Interviewer: The target is a fimbrial-type adhesion domain-containing protein from Enterobacterales.

Target sequence: MKKQILKTCAIAALCLGGMSQAIAEEVSAGTLTVSSSVTAETCKFAAIEPVSLTALVSDFTGKAEGTILANTQKFVTIKTEKCPLWNSAKSAKLTVSGTAAGPGGAYFQLVNNTGNAAISDHAVGLTMNDKPVPRGAAINLKDPQYSPGVAGDNAITLKVGLVKIGTAAVVGAADSKANLTVKVAYD

Starting minibinder: SEAEAAMRVAYRGMVRQYRKEFGLSDEEIERVVDAYMENYKNPDKPFPEDRRKGDKWFIEKYKKAQ

This is the structural model for those sequences.
Amino acid sequence: MKKQILKTCAIAALCLGGMSQAIAEEVSAGTLTVSSSVTAETCKFAAIEPVSLTALVSDFTGKAEGTILANTQKFVTIKTEKCPLWNSAKSAKLTVSGTAAGPGGAYFQLVNNTGNAAISDHAVGLTMNDKPVPRGAAINLKDPQYSPGVAGDNAITLKVGLVKIGTAAVVGAADSKANLTVKVAYD
Amino acid sequence: SEAEAAMRVAYRGMVRQYRKEFGLSDEEIERVVDAYMENYKNPDKPFPEDRRKGDKWFIEKYKKAQ
């Protein structure tokens, strides 16, 4: 009887080997929980200073629709902070948005300062490396046509100027403004 | 697309400014605009030299039938 009890205890030791089959219980409970927190730093532009453009009515004389007036253009350098470098990203695409003006909605509407009435005979136009940067078009910052003269891969140099729109002669107007939003999308 | 149409309009406006300097016909203007649009739509083309040239060189080259 004790031998059979010992044999039963030896079987109970094999039941401890069955607790080695509880290794399958340990394996089934072996879920590895991996927690990670990947927080991107906020990529943003440095503060962008307002730009004032001036022109004489005579600057528009004889100008066809879509003519950006070179003599009204000013450089605007926009620097990024905590953003990917252009040359290190798979893509970096500039888009400038604002209220549409002119043919194809390609230019940016000016409104007078006092009544917000739209200016109908001129607008704001943008260039980069003397190429047009129309409203809503994605500009590949890695494209050699647009990228020459960008130092440090964290700055965008644009020219902001006045553009003739419509066929009516430009007349003197009250002071006006346009609000443009600059965005860069990365891969 | 709307963005491509806006880009074409803007390039046409740019190229028209060279009309008198290069003696451009309307057909020549559209040829140059087509070339700028081709580069805009295909930034990875294997011949980037014309992308690095100035606009006067580009206009002189592409005003001709290709």

Designer: All structures and changes in binding here come from computation, and none has been measured.

Interviewer: What does R51F do, in the binder's third helix?

Designer: It is predicted to impair binding. R51 forms a salt bridge with target D143 and rests against P144. Phenylalanine has no charge to offer that acidic loop residue and lies against target Q145 instead. Binder N39 picks up a hydrogen bond to D143, but this apparently does not replace the charge pair. The starting design remains the reference.

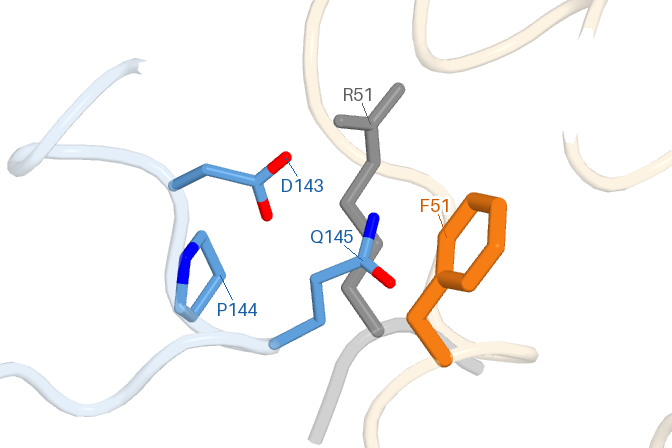
R51F beside target D143, P144 and Q145, with the old side chain gray, the new one orange and target residues blue. These views use one predicted model apiece and draw its polar contacts as dashes; the discussion ignores those that don't recur across predictions.

Interviewer: How about M7Q with Y11V, both in helix 1?

Designer: That is a large predicted loss, and the mutant is set aside. In the reference, M7 lies against target P134 and Y11 against P132. Glutamine is more polar and valine much shorter, so both may cover these nonpolar proline rings less well. The mutant cannot be placed reliably on the target, however, and neither edit can be blamed alone.

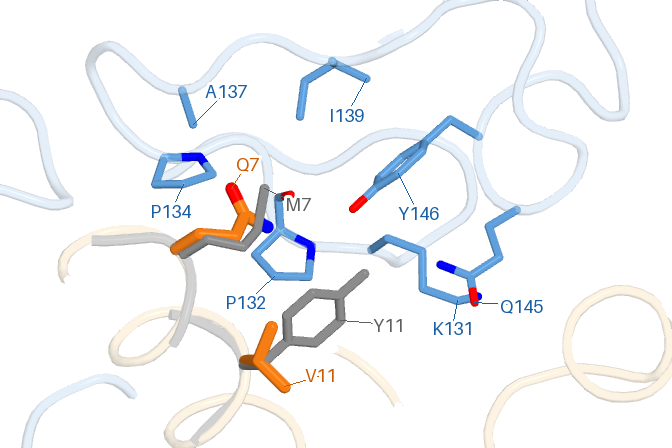
M7Q and Y11V overlaid on the reference pose, near target P132, P134 and Y146.

Interviewer: And Y40H, in helix 2?

Designer: Predicted binding is reduced, so tyrosine stays. Y40 makes a hydrogen bond to the backbone of target A138, while histidine only grazes A138, I139, Q145 and Y146. Histidine can form hydrogen bonds too, but it is probably too short to reach this partner.

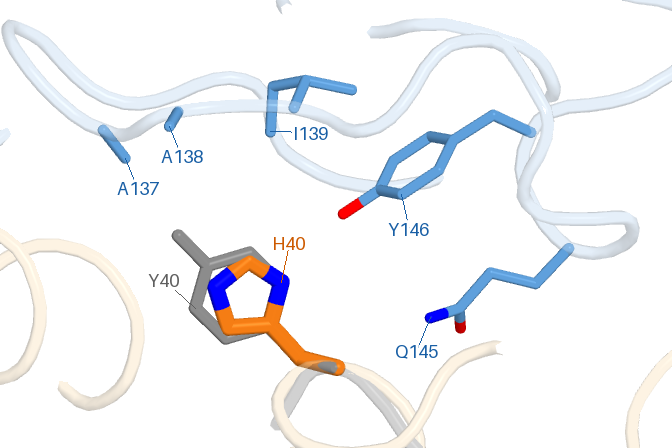
Y40H near target A138, I139, Q145 and Y146.

Interviewer: What happens with M7F and M14F together?

Designer: This mutant is a better predicted binder and becomes the reference. F7 keeps methionine's contact with target P134. M14 only brushes the target, whereas F14 settles against K131 and P132. Between them, binder Y11 gains contacts with target K131 and P134 and a hydrogen bond to the P132 backbone, although binder A3 leaves target A137. Aromatic faces generally suit proline rings and the hydrocarbon stem of lysine, which may explain the gain. This comparison cannot divide the credit between the edits.

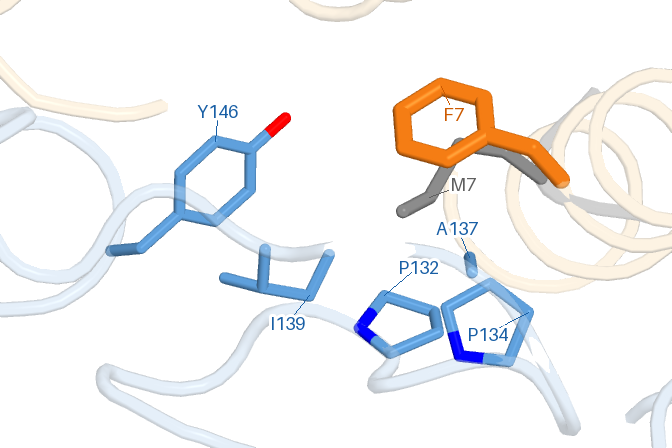
M7F among target P132, P134, A137, I139 and Y146.

Interviewer: What about R51K, paired with F58D in helix 4?

Designer: The pair gives a predicted loss and is not kept. In this reference, R51 has its salt bridge to target D143 and a backbone hydrogen bond with Q145. Lysine preserves the charge but makes no lasting contact, perhaps because it lacks arginine's reach and broad hydrogen-bonding tip. F58 skims target Q145, and D58 makes no consistent contact. Binder P43, R52 and D55 also lose packing, while N39 and Y40 gain contacts. Either edit could contribute to this rearrangement.

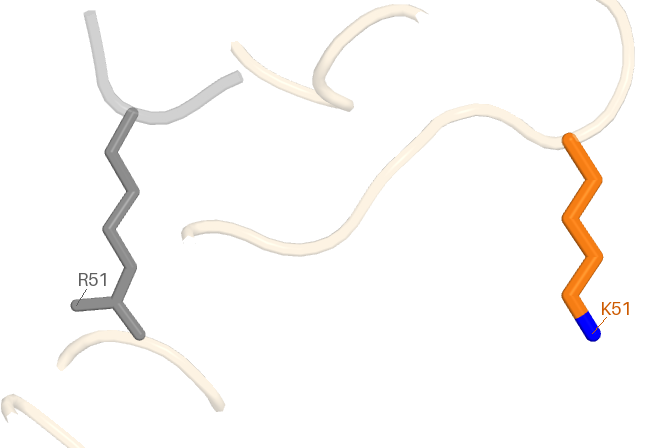
R51K with the reference binder overlaid on the mutant's pose, and no target residue near enough to be drawn.

Interviewer: How does Y36A fare, in helix 2?

Designer: It is a poorer predicted binder, so Y36 is retained. The tyrosine has only glancing contact with target K131 and Q145, which alanine gives up. More telling are the changes in helix 1: Y11 loses its hydrogen bond to target P132 and its contact with P134, and Q17 leaves target T67. I infer that Y36 helps hold other interface residues in position.

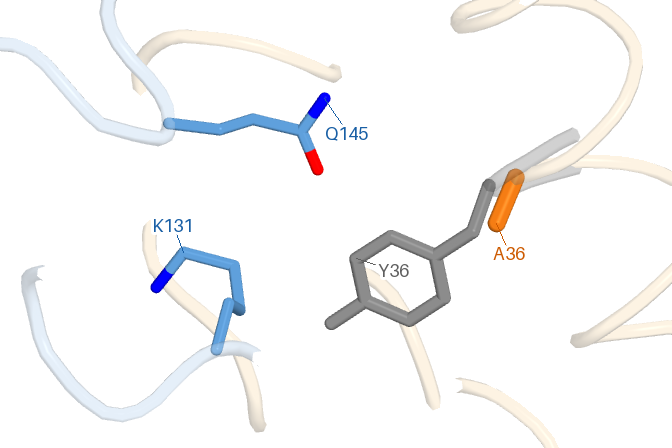
Y36A beside target K131 and Q145.

Interviewer: And E2A, near the start of helix 1?

Designer: Predicted binding is essentially unchanged, and the reference keeps E2. Its salt bridge with target R135 disappears, and alanine supplies nothing in its place. A charge pair at a helix end may be worth little when water can solvate both partners.

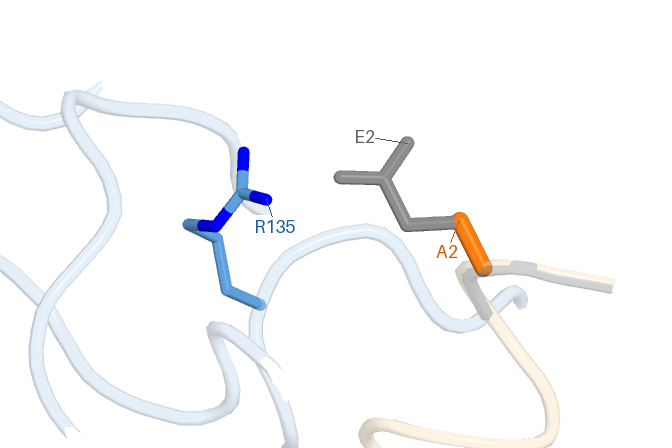
E2A beside target R135.

Interviewer: What comes of A6E in helix 1 with D55L in helix 4?

Designer: They are predicted to impair binding severely and are both dropped. A6 sits against target A106, and D55 forms a salt bridge with target K131. Glutamate would bring bulk and charge to a small nonpolar contact, while leucine cannot pair with lysine's charge. Both explanations are tentative, since the edits come together and the mutant has no dependable modelled pose.

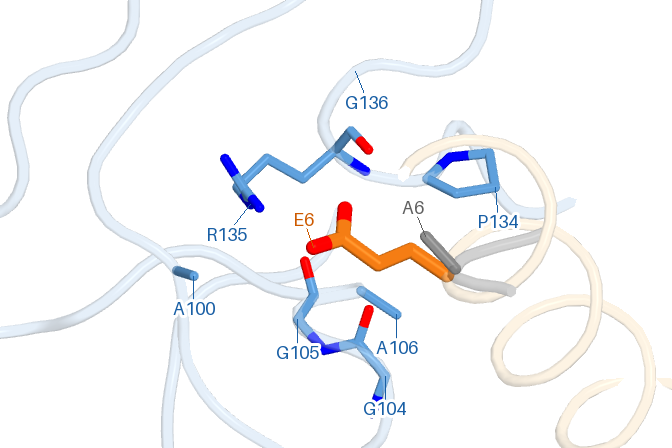
A6E overlaid on the reference pose, near target G105, A106, P134 and R135.

Interviewer: What does D44Y do, in a loop of the binder?

Designer: It makes no appreciable difference to predicted binding and is not carried forward. D44 has no persistent target contact, and tyrosine just reaches target S91 and K93. The ring probably buries too little surface to matter.

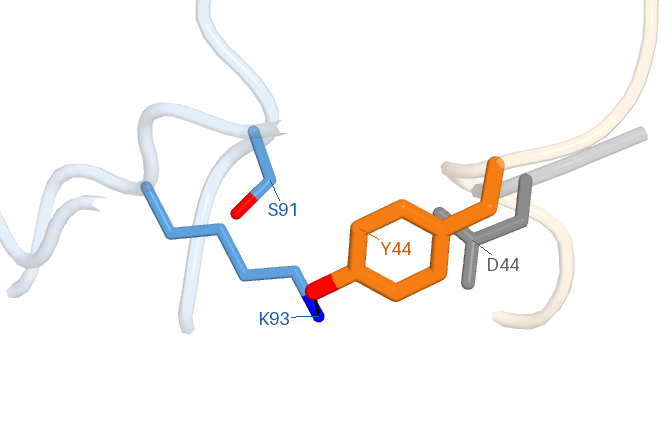
D44Y near target S91 and K93.

Interviewer: How about F14L?

Designer: Predicted binding falls sharply, so F14 stays. Leucine still meets target P132 but loses K131. Binder Y11 also loses its contacts with target K131 and P134 and its hydrogen bond to P132. Being hydrophobic is evidently not enough here: the broad ring seems both to cover the target and to support Y11. This single edit shows that F14 matters in its own right.

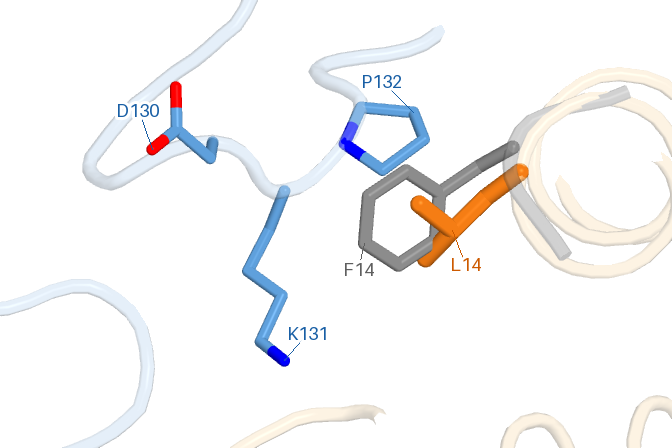
F14L beside target D130, K131 and P132.

Interviewer: And A6G together with F7I?

Designer: The result is a much poorer predicted binder, and the reference stands. Glycine lacks the methyl group that meets target A106, leaving only faint contact there, while isoleucine still touches P134. Along helix 1, V9 loses target A106, A10 loses P134, and Y11 loses its hydrogen bond to P132. New contacts from binder F14 to target D130 and binder D44 to target K93 do not compensate. Glycine may loosen the helix, or the branched isoleucine may seat it differently.

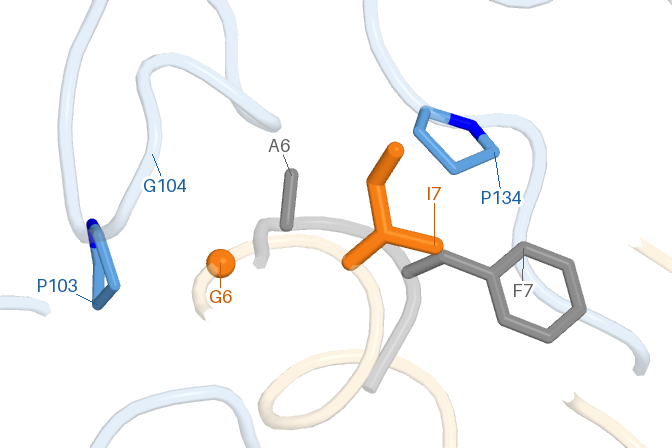
A6G and F7I near target P103, G104 and P134, with the reference binder overlaid on the mutant's pose.

Interviewer: What is the effect of G13H, also in helix 1?

Designer: It is predicted to improve binding, and this mutant is the new reference. With no side chain, G13 scarcely reaches target G66. Histidine fits against target E65, G66, P103 and Y107 and makes a hydrogen bond to Y107. Its ring offers both a flat surface and polar nitrogens, which plausibly suits this mixed patch of loops. Binder Q17 loses target T67, but the exchange appears worthwhile.

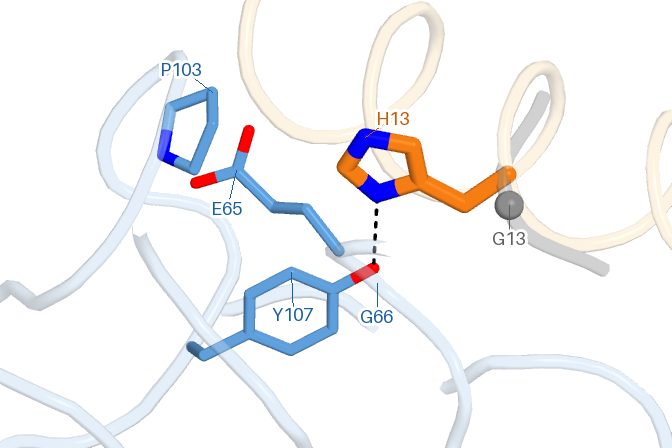
G13H among target E65, G66, P103 and Y107.

Interviewer: What about A6I combined with Y40H?

Designer: That brings a large predicted loss, and neither is kept. Isoleucine preserves the contact with target A106. Histidine again loses Y40's hydrogen bond to the target A138 backbone, along with close contact with A137, and binder H13 leaves target E65. Y40H alone is unfavorable in the starting design, so it probably contributes. Extra bulk at position 6 may add to the cost, but its share is not isolated.

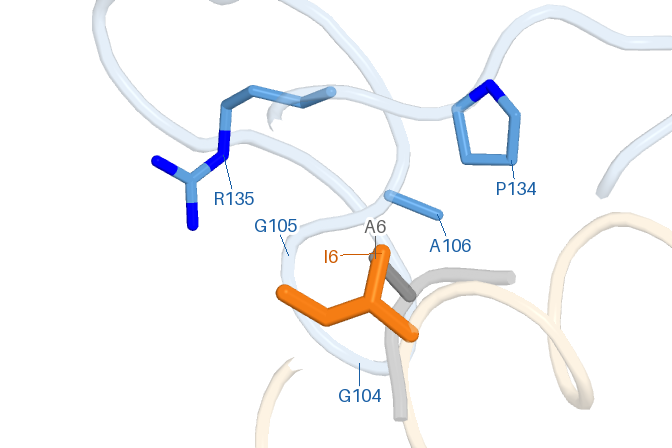
A6I near target G105, A106, P134 and R135.

Interviewer: How does F14V compare with the reference?

Designer: Predicted binding is greatly reduced, and phenylalanine is retained. Like leucine, valine keeps target P132 but loses K131, and binder Y11 again comes away from K131 and P134. Binder H13 trades target E65 for contact with T67 and a hydrogen bond to the G66 backbone. The smaller side chain seems to let helix 1 settle in a less favorable position.

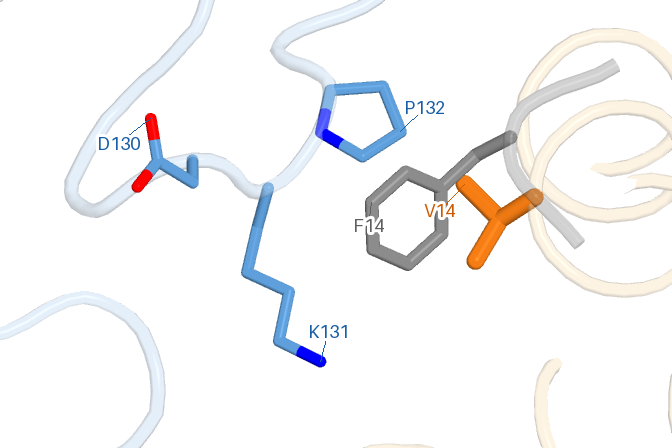
F14V beside target D130, K131 and P132.

Interviewer: And A6Y with F14M?

Designer: This is a far poorer predicted binder and is set aside. The mutant has no trustworthy placement, so I can only reason from the reference. Tyrosine may crowd the spot where A6 meets target A106, and restoring methionine removes the ring that covers target K131 and P132. Either change, or both, could be responsible.

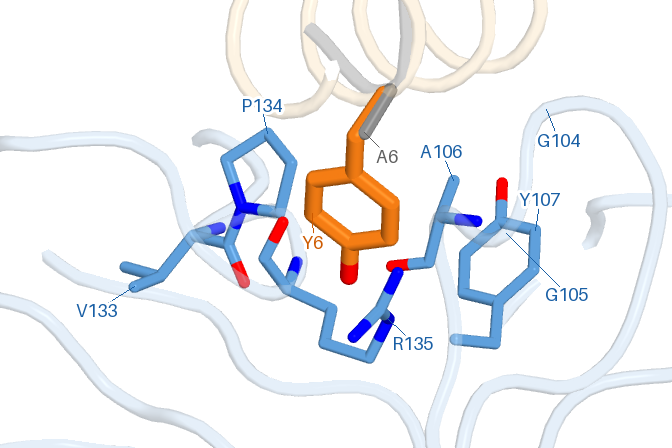
A6Y overlaid on the reference pose, near target A106, Y107, V133 and P134.

Interviewer: What happens with F14R and, in helix 2, N39G?

Designer: They are predicted to impair binding and are not adopted. Arginine keeps target P132 and adds a hydrogen bond to the D130 backbone, but it too loses K131, whose charge it shares. N39 lightly touches target Q145, and G39 lightly touches D143. Elsewhere, binder A10, P43 and R51 lose packing against target P132, N140 and D143, respectively. The result fits a preference for phenylalanine at 14, though glycine could also weaken helix 2.

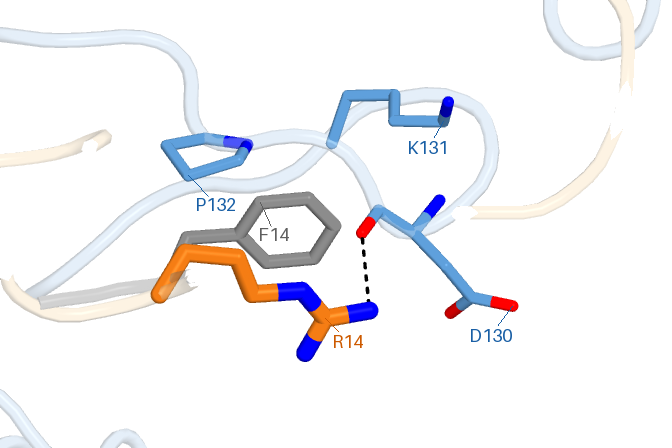
F14R beside target D130, K131 and P132.

Interviewer: Which design is best overall?

Designer: The reference carrying M7F, G13H and M14F. It is a better predicted binder than the start, and its interface is modelled with confidence.

Final sequence: SEAEAAFRVAYRHFVRQYRKEFGLSDEEIERVVDAYMENYKNPDKPFPEDRRKGDKWFIEKYKKAQ

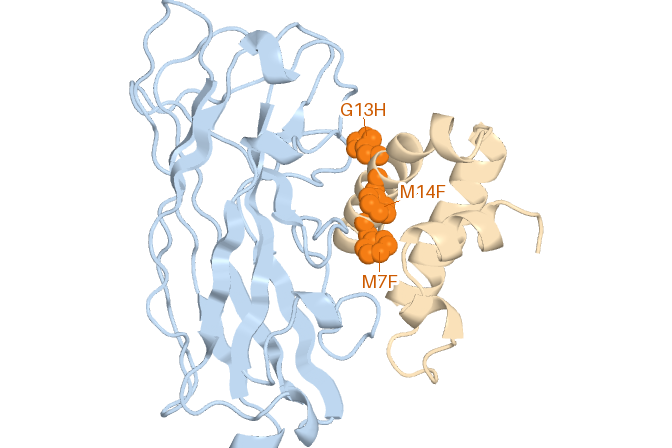
The final complex, with the target pale blue, the binder pale orange and side chains that differ from the start shown as orange spheres.

Interviewer: So what does this target want from a binder?

Designer: The predictions favor aromatic side chains along helix 1, covering the target loop at K131, P132 and P134. F14 has the clearest evidence, and F7 and Y11 complete that surface, though neither is changed alone. Histidine at 13 adds packing and a hydrogen bond to target Y107. Alanine looks the safest choice at 6, with the caveat that every replacement comes with another edit.

Beyond that helix, they favor tyrosine at 40 to reach the target A138 backbone, tyrosine at 36 as a likely support, and arginine at 51 to pair with target D143. Binder D55 pairs with target K131, but its separate value is uncertain, while the edits at 2 and 44 make little difference. The changes to avoid are smaller aliphatic residues at 14, shorter side chains at 36 or 40, and giving up the arginine at 51.